Student: The target is an AAA family ATPase from Streptomycetaceae, possibly a single domain of it. Its site is a mostly helical surface mixing charged and nonpolar side chains.

The target sequence is: MTTATPTAAQALVLNLAQPGDLVVMVGCAASGKSTLLRAVPLHRIVSLDTLRAIVSEPGDQAATADALLLQHQILGMRLRRGLTTYIDNVSCESHHRLQLIDLAHAHGRRVVAILTDAPLELCLARNSSRPDHQRVPEDVLRYQHRMARSARALLPHEGFDEIRHHRTGH

The starting minibinder, 85 residues long, is: MTELEKLMEKIKKEHNEFLEYLFENIKSKKEKEFLLFDKQAEIRRASYFLLFKNGLAETPEGIAFMDELIEFQVTVIEENERRMQ

Predicted complex (target, then binder):
Amino acid sequence: MTTATPTAAQALVLNLAQPGDLVVMVGCAASGKSTLLRAVPLHRIVSLDTLRAIVSEPGDQAATADALLLQHQILGMRLRRGLTTYIDNVSCESHHRLQLIDLAHAHGRRVVAILTDAPLELCLARNSSRPDHQRVPEDVLRYQHRMARSARALLPHEGFDEIRHHRTGH
Amino acid sequence: MTELEKLMEKIKKEHNEFLEYLFENIKSKKEKEFLLFDKQAEIRRASYFLLFKNGLAETPEGIAFMDELIEFQVTVIEENERRMQ
């Protein structure tokens, strides 16, 4: 159970969530998503990486389809109950975000995007300092960062009820 | 015309043809939107890794290519929205 007091920046970004909102974190590995989510109780966070590890092993990309099915079921249960949920994925592809939006809207809930924006070189440095099991291959990180940059132009067209940008490491 | 410029023209033609396919064959507004976004994501991924494989992804011309692709894809999304109204 997390009891940490949020920083002022964390509070500002997280305060846009209303009870029952689905909050979609958008950003590459090491872009600051986990730092923002430190102030959020763990039971409200649904992470694709965690689900992948539950159904297989950490980082096993072959388990992605199973992890996404499980994520969908968990979200349906929480959305039906009107619970606030944070999706901690690298949600860099617009069609995946569309599925999340459709699911939330089918239950009458709002969807909020929080885009974490950090310079590529900072993300690369942070990632290289991670333990081996958490480190993302550099080519994958570069792809994720480029797709997260693309998301800035795409998010306004996807149906989010609110979009917030959070810059780190300038 | 450079190879990247030829590729961009081919991609733009493919988008226009796919948009026409959607309006000729797909009745649901939500299905059209999903299929367009799915196709565009496929093209972004394929384009990025083609650039990466050829050592171009982080060059000025590779970056400019992806920026132009995204800007173009936004115009196609806007056209899809306009035609569904």

Tutor: The binder's second helix runs past target Leu98, Glu93 and Tyr143, while its third faces Arg146, Arg149, Ser150 and His157. Every residue we discuss numbered above 85 is the target's, and the rest are the binder's. The structures are computed, so each effect on binding is a prediction rather than a measurement.

Student: Binder Arg45 rests against target Tyr143. What does Arg45→Pro do?

Tutor: It is predicted to be harmful, so the start remains the working design. Proline still touches Tyr143, and Phe37 gains contact with His157, but proline lacks a backbone amide hydrogen and probably disturbs the second helix.

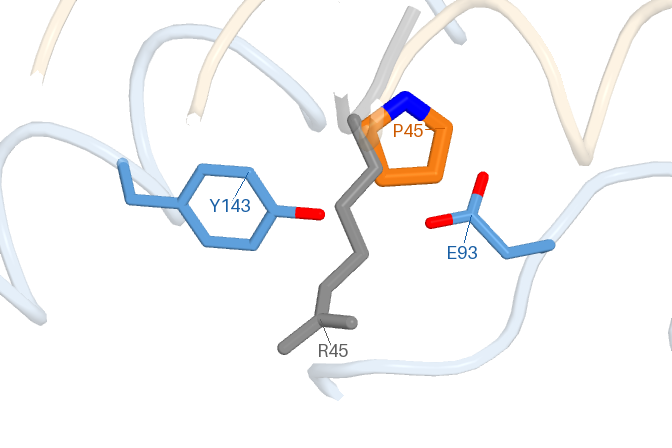
Arg45→Pro is shown near Glu93 and Tyr143, with the old side chain gray, the new one orange and target residues blue. The close-ups each come from a single predicted structure, whose polar contacts are dashed; some don't hold up in repeat predictions, and the text doesn't count them.

Student: Ile70, on the third helix, touches target Ser150. How does Ile70→Tyr fare?

Tutor: This replacement is predicted to be very harmful. Tyrosine reaches Met147 as well as Ser150, but target Arg146 loses its salt bridge to Asp67 and pairs with Glu58. The bulky ring may upset the charge pairing nearby.

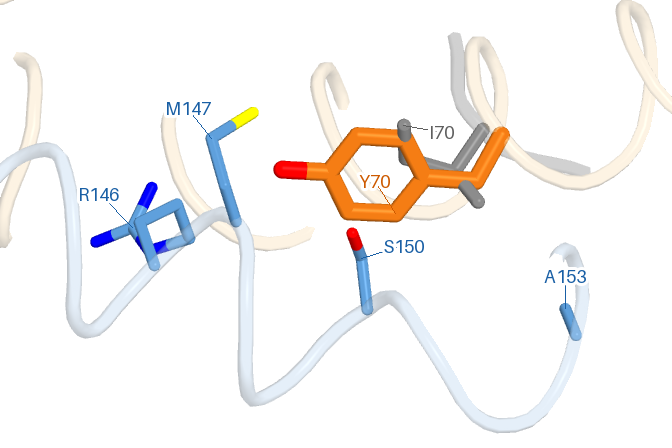
Ile70→Tyr is shown with target Arg146, Met147, Ser150 and Ala153.

Student: Asp67 forms salt bridges with target Arg146 and Arg149. What about Asp67→Glu?

Tutor: Though it keeps the charge, it is predicted to be very harmful. This design cannot be placed reliably on the target, so its contacts are unknown. Perhaps the arginine pair needs the shorter reach of aspartate.

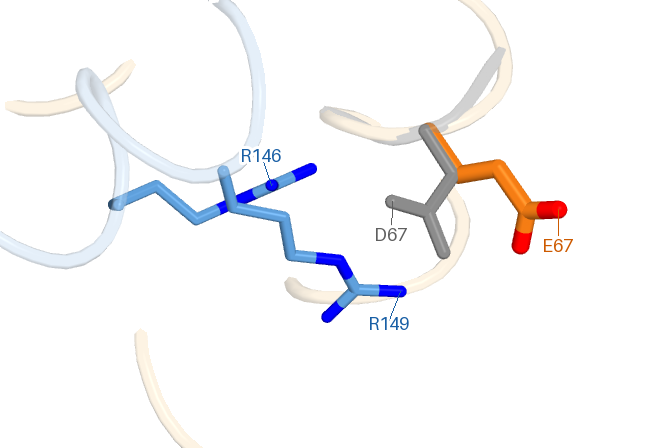
Asp67→Glu is laid onto the earlier design's pose beside target Arg146 and Arg149.

Student: Val74 sits against target Ala153 and His157. What happens with Val74→Met?

Tutor: Methionine is predicted to be strongly harmful. It keeps Ala153 but loses His157, which suggests that a compact, branched side chain fits here better than a long, flexible one.

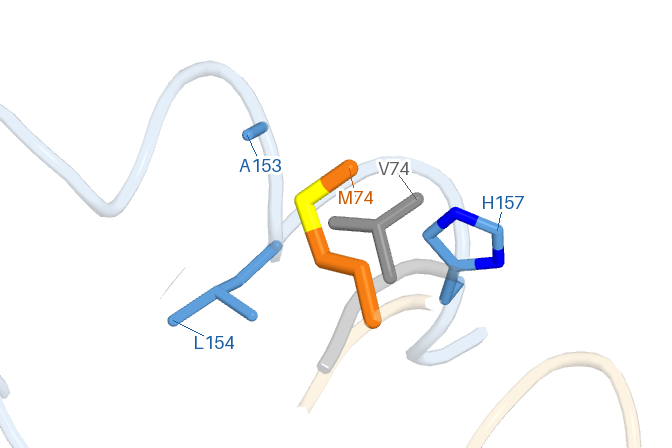
Val74→Met appears beside target Ala153, Leu154 and His157.

Student: Glu33, on the second helix, contacts target Leu98. And Glu33→Lys?

Tutor: That is predicted to be helpful, and it enters the working design. Lysine touches the same Leu98, so contacts alone don't explain the gain. A positive charge may suit the neighborhood of target Glu158 better.

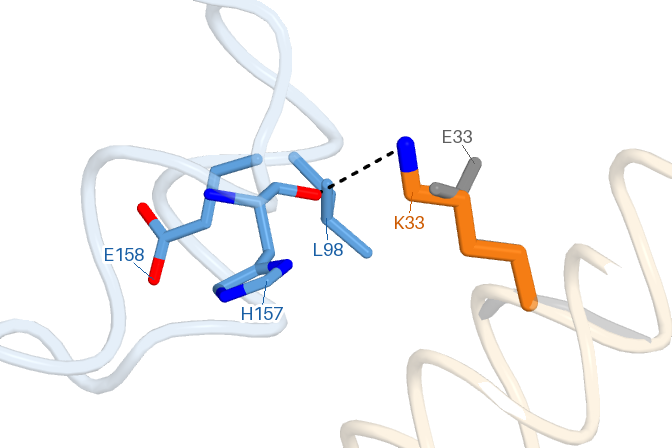
Glu33→Lys is drawn with target Leu98, His157 and Glu158.

Student: With Lys33 now against Leu98, what does Lys33→Asp do?

Tutor: It is predicted to be harmful, so lysine stays. Aspartate only grazes Leu98, and Arg44 loses its salt bridge to Glu93. Both the shorter reach and the return of negative charge near Glu158 could contribute.

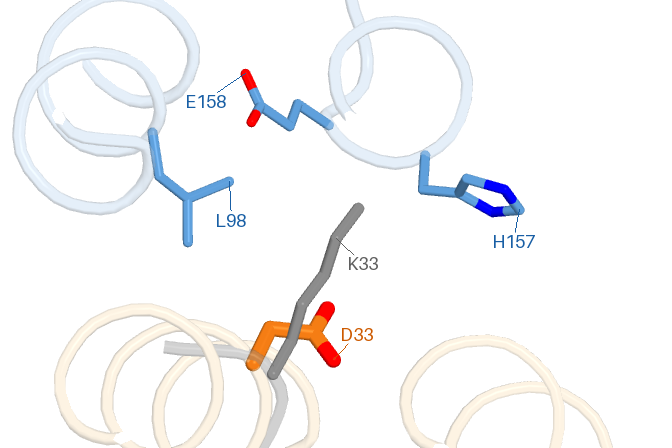
Lys33→Asp is drawn with target Leu98, His157 and Glu158.

Student: Phe37 lies against target Ser94, His95, Leu98 and Glu158. How about Phe37→Tyr?

Tutor: Tyrosine is predicted to be harmless, with no real gain, so the working design keeps phenylalanine. The ring holds the same contacts and adds a hydrogen bond to the backbone of His157. That bond may only repay the cost of taking the hydroxyl out of water.

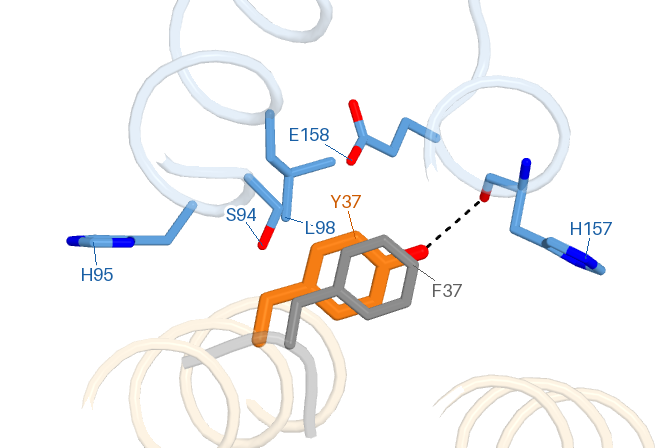
Phe37→Tyr is shown among target Ser94, His95, Leu98, His157 and Glu158.

Student: Met66 just brushes target Arg146. What comes of Met66→Arg?

Tutor: The replacement is predicted to be very harmful. The new arginine presses against Arg146, bringing two positive charges together, and Phe49 loses contact with Tyr143. Repulsion is the likely cause.

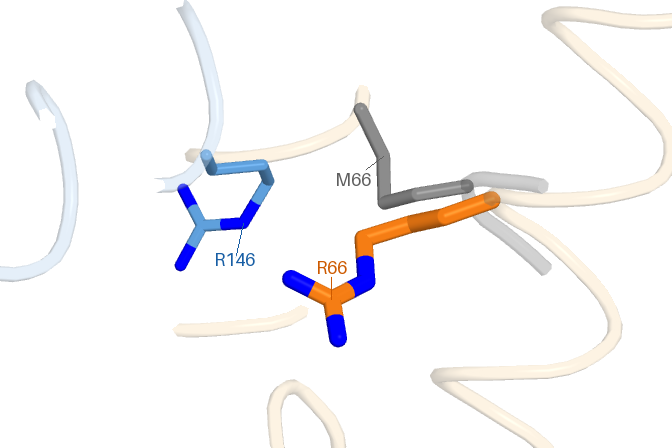
Met66→Arg appears next to target Arg146.

Student: Ala41 touches target Glu93. What is the effect of Ala41→Ile?

Tutor: Isoleucine is predicted to be harmful. It contacts Glu93, Ser94 and His95, and salt bridges form from Lys30 to Asp102 and from Arg45 to Glu93. However, Phe37 loses His95, and Arg44 loses its bridge to Glu93. Branching so close to the backbone may crowd these neighbors.

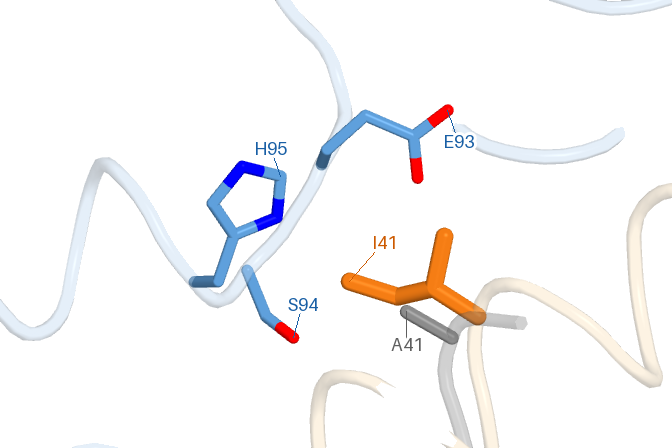
Ala41→Ile is shown with target Glu93, Ser94 and His95.

Student: Arg44 has a salt bridge to target Glu93 and a hydrogen bond to Ser94. What about Arg44→Lys?

Tutor: It is predicted to be harmful. Lysine lies against Met147 and makes neither polar link, although Lys30 pairs with Asp102 and Lys33 reaches Glu158. Arginine's broad guanidinium group can probably engage neighboring partners in a way that a single amine cannot.

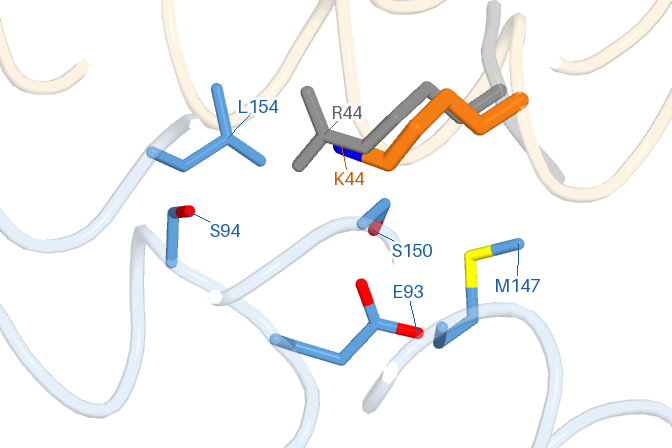
Arg44→Lys is drawn with target Glu93, Ser94, Met147, Ser150 and Leu154.

Student: The working design still has Ala41 against Glu93. How does Ala41→Leu fare?

Tutor: Leucine is predicted to be helpful, and it joins Lys33 in the working design. It touches Glu93 and His95. Lys30 bridges to Asp102, Lys33 leaves Leu98 for Glu158 and hydrogen bonds to its backbone, and Phe34 lets go of His95 and Gln99. Isoleucine also reaches His95 and brings the Lys30 bridge, so the difference may lie in shape: leucine branches farther out and sits more comfortably in a helix.

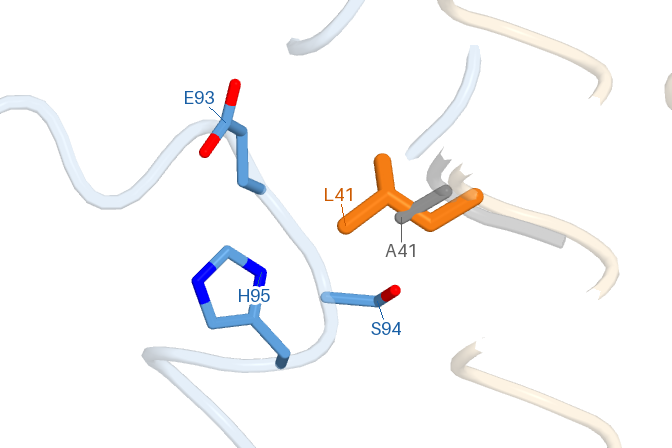
Ala41→Leu is shown with target Glu93, Ser94 and His95.

Student: Leu56 is in a binder loop, with no lasting target contact. And Leu56→Asp?

Tutor: That is predicted to be harmless, changing little, and it is not kept. Aspartate makes no lasting contact either, which probably explains the tolerance.

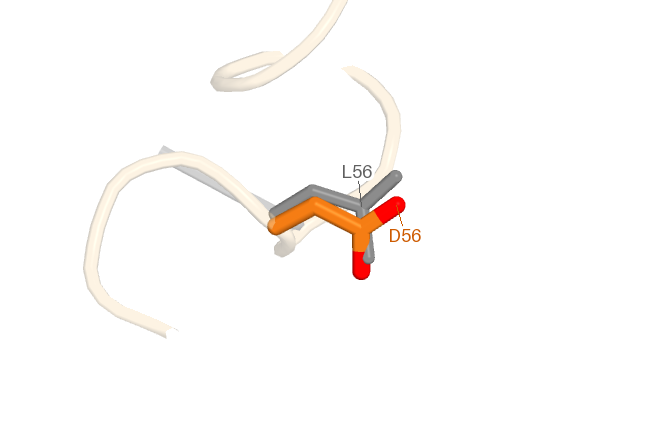
Leu56→Asp is shown with no target residue close enough to draw.

Student: In the working design, Ile70 contacts target Ser150 and Leu154. What does Ile70→Asp do?

Tutor: It is predicted to be helpful, and this becomes the working design. Aspartate stays against Ser150, hydrogen bonds to it and forms a salt bridge with Arg146, while Lys33 loses a hydrogen bond to the backbone of His157. A short acid seems to match this polar, positive patch better than isoleucine or bulky tyrosine.

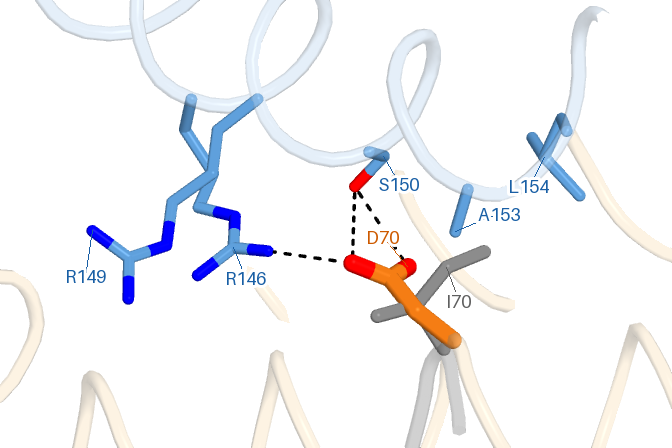
Ile70→Asp appears among target Arg146, Arg149, Ser150, Ala153 and Leu154.

Student: Ile77 leans on target His157. What happens with Ile77→Val?

Tutor: Valine is predicted to be harmless but no better, so isoleucine stays. The smaller side chain still reaches His157, suggesting that the extra carbon matters little.

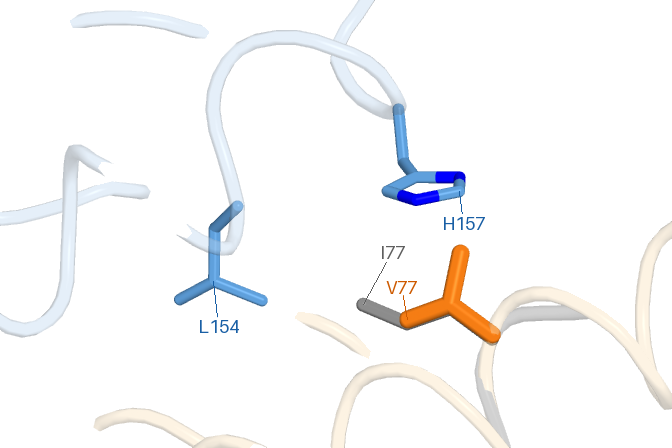
Ile77→Val is drawn beside target Leu154 and His157.

Student: Glu78 also touches His157. How about Glu78→Gln?

Tutor: The replacement is predicted to be harmless, essentially neutral, and it is not carried forward. Glutamine keeps the His157 contact, though Ile77 loses its own. The negative charge appears dispensable here.

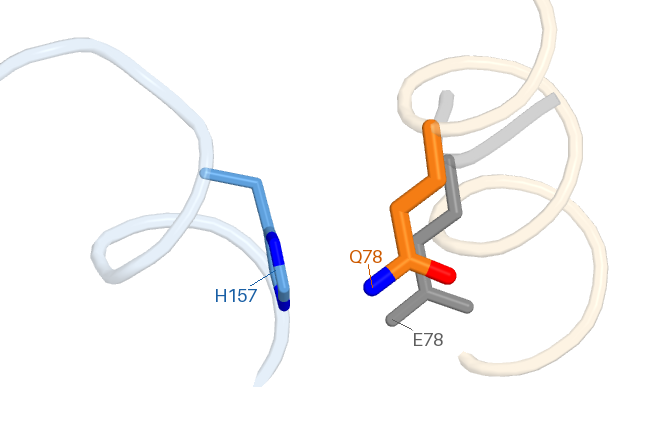
Glu78→Gln is shown next to target His157.

Student: Which design comes out best overall?

Tutor: The one carrying Glu33→Lys + Ala41→Leu + Ile70→Asp. It is predicted to be far better than the start, and its interface is modeled with confidence.

Its sequence is: MTELEKLMEKIKKEHNEFLEYLFENIKSKKEKKFLLFDKQLEIRRASYFLLFKNGLAETPEGIAFMDELDEFQVTVIEENERRMQ

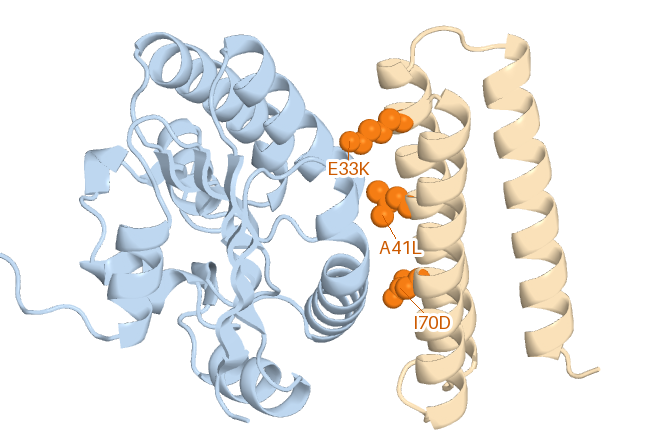
The whole final complex is shown with the target pale blue, the binder pale orange and the side chains that differ from the start as orange spheres.

Student: So what does this target want from a binder?

Tutor: The predictions favor two helices with charges matched to different parts of the site. On the second helix, they favor positive side chains facing the target's acids: Lys30 by Asp102, Lys33 by Glu158 and Arg45 by Glu93, with Arg44 hydrogen bonding to Ser94. Leucine suits position 41, against Glu93 and His95, and either phenylalanine or tyrosine serves at 37, against Leu98 and Glu158. Tyr48 and Phe49 cover Tyr143, though no replacement tests them or Lys30.

On the third helix, the predictions favor short acids at 67 and 70, facing Arg146, Arg149 and Ser150, then compact valine at 74 against Ala153 and His157. Positions 77 and 78, like loop position 56, allow some latitude. The choices to avoid, by these predictions, are an acid at 33, isoleucine at 41, lysine at 44, proline at 45, a positive charge at 66, the longer acid at 67, a bulky ring at 70 and methionine at 74.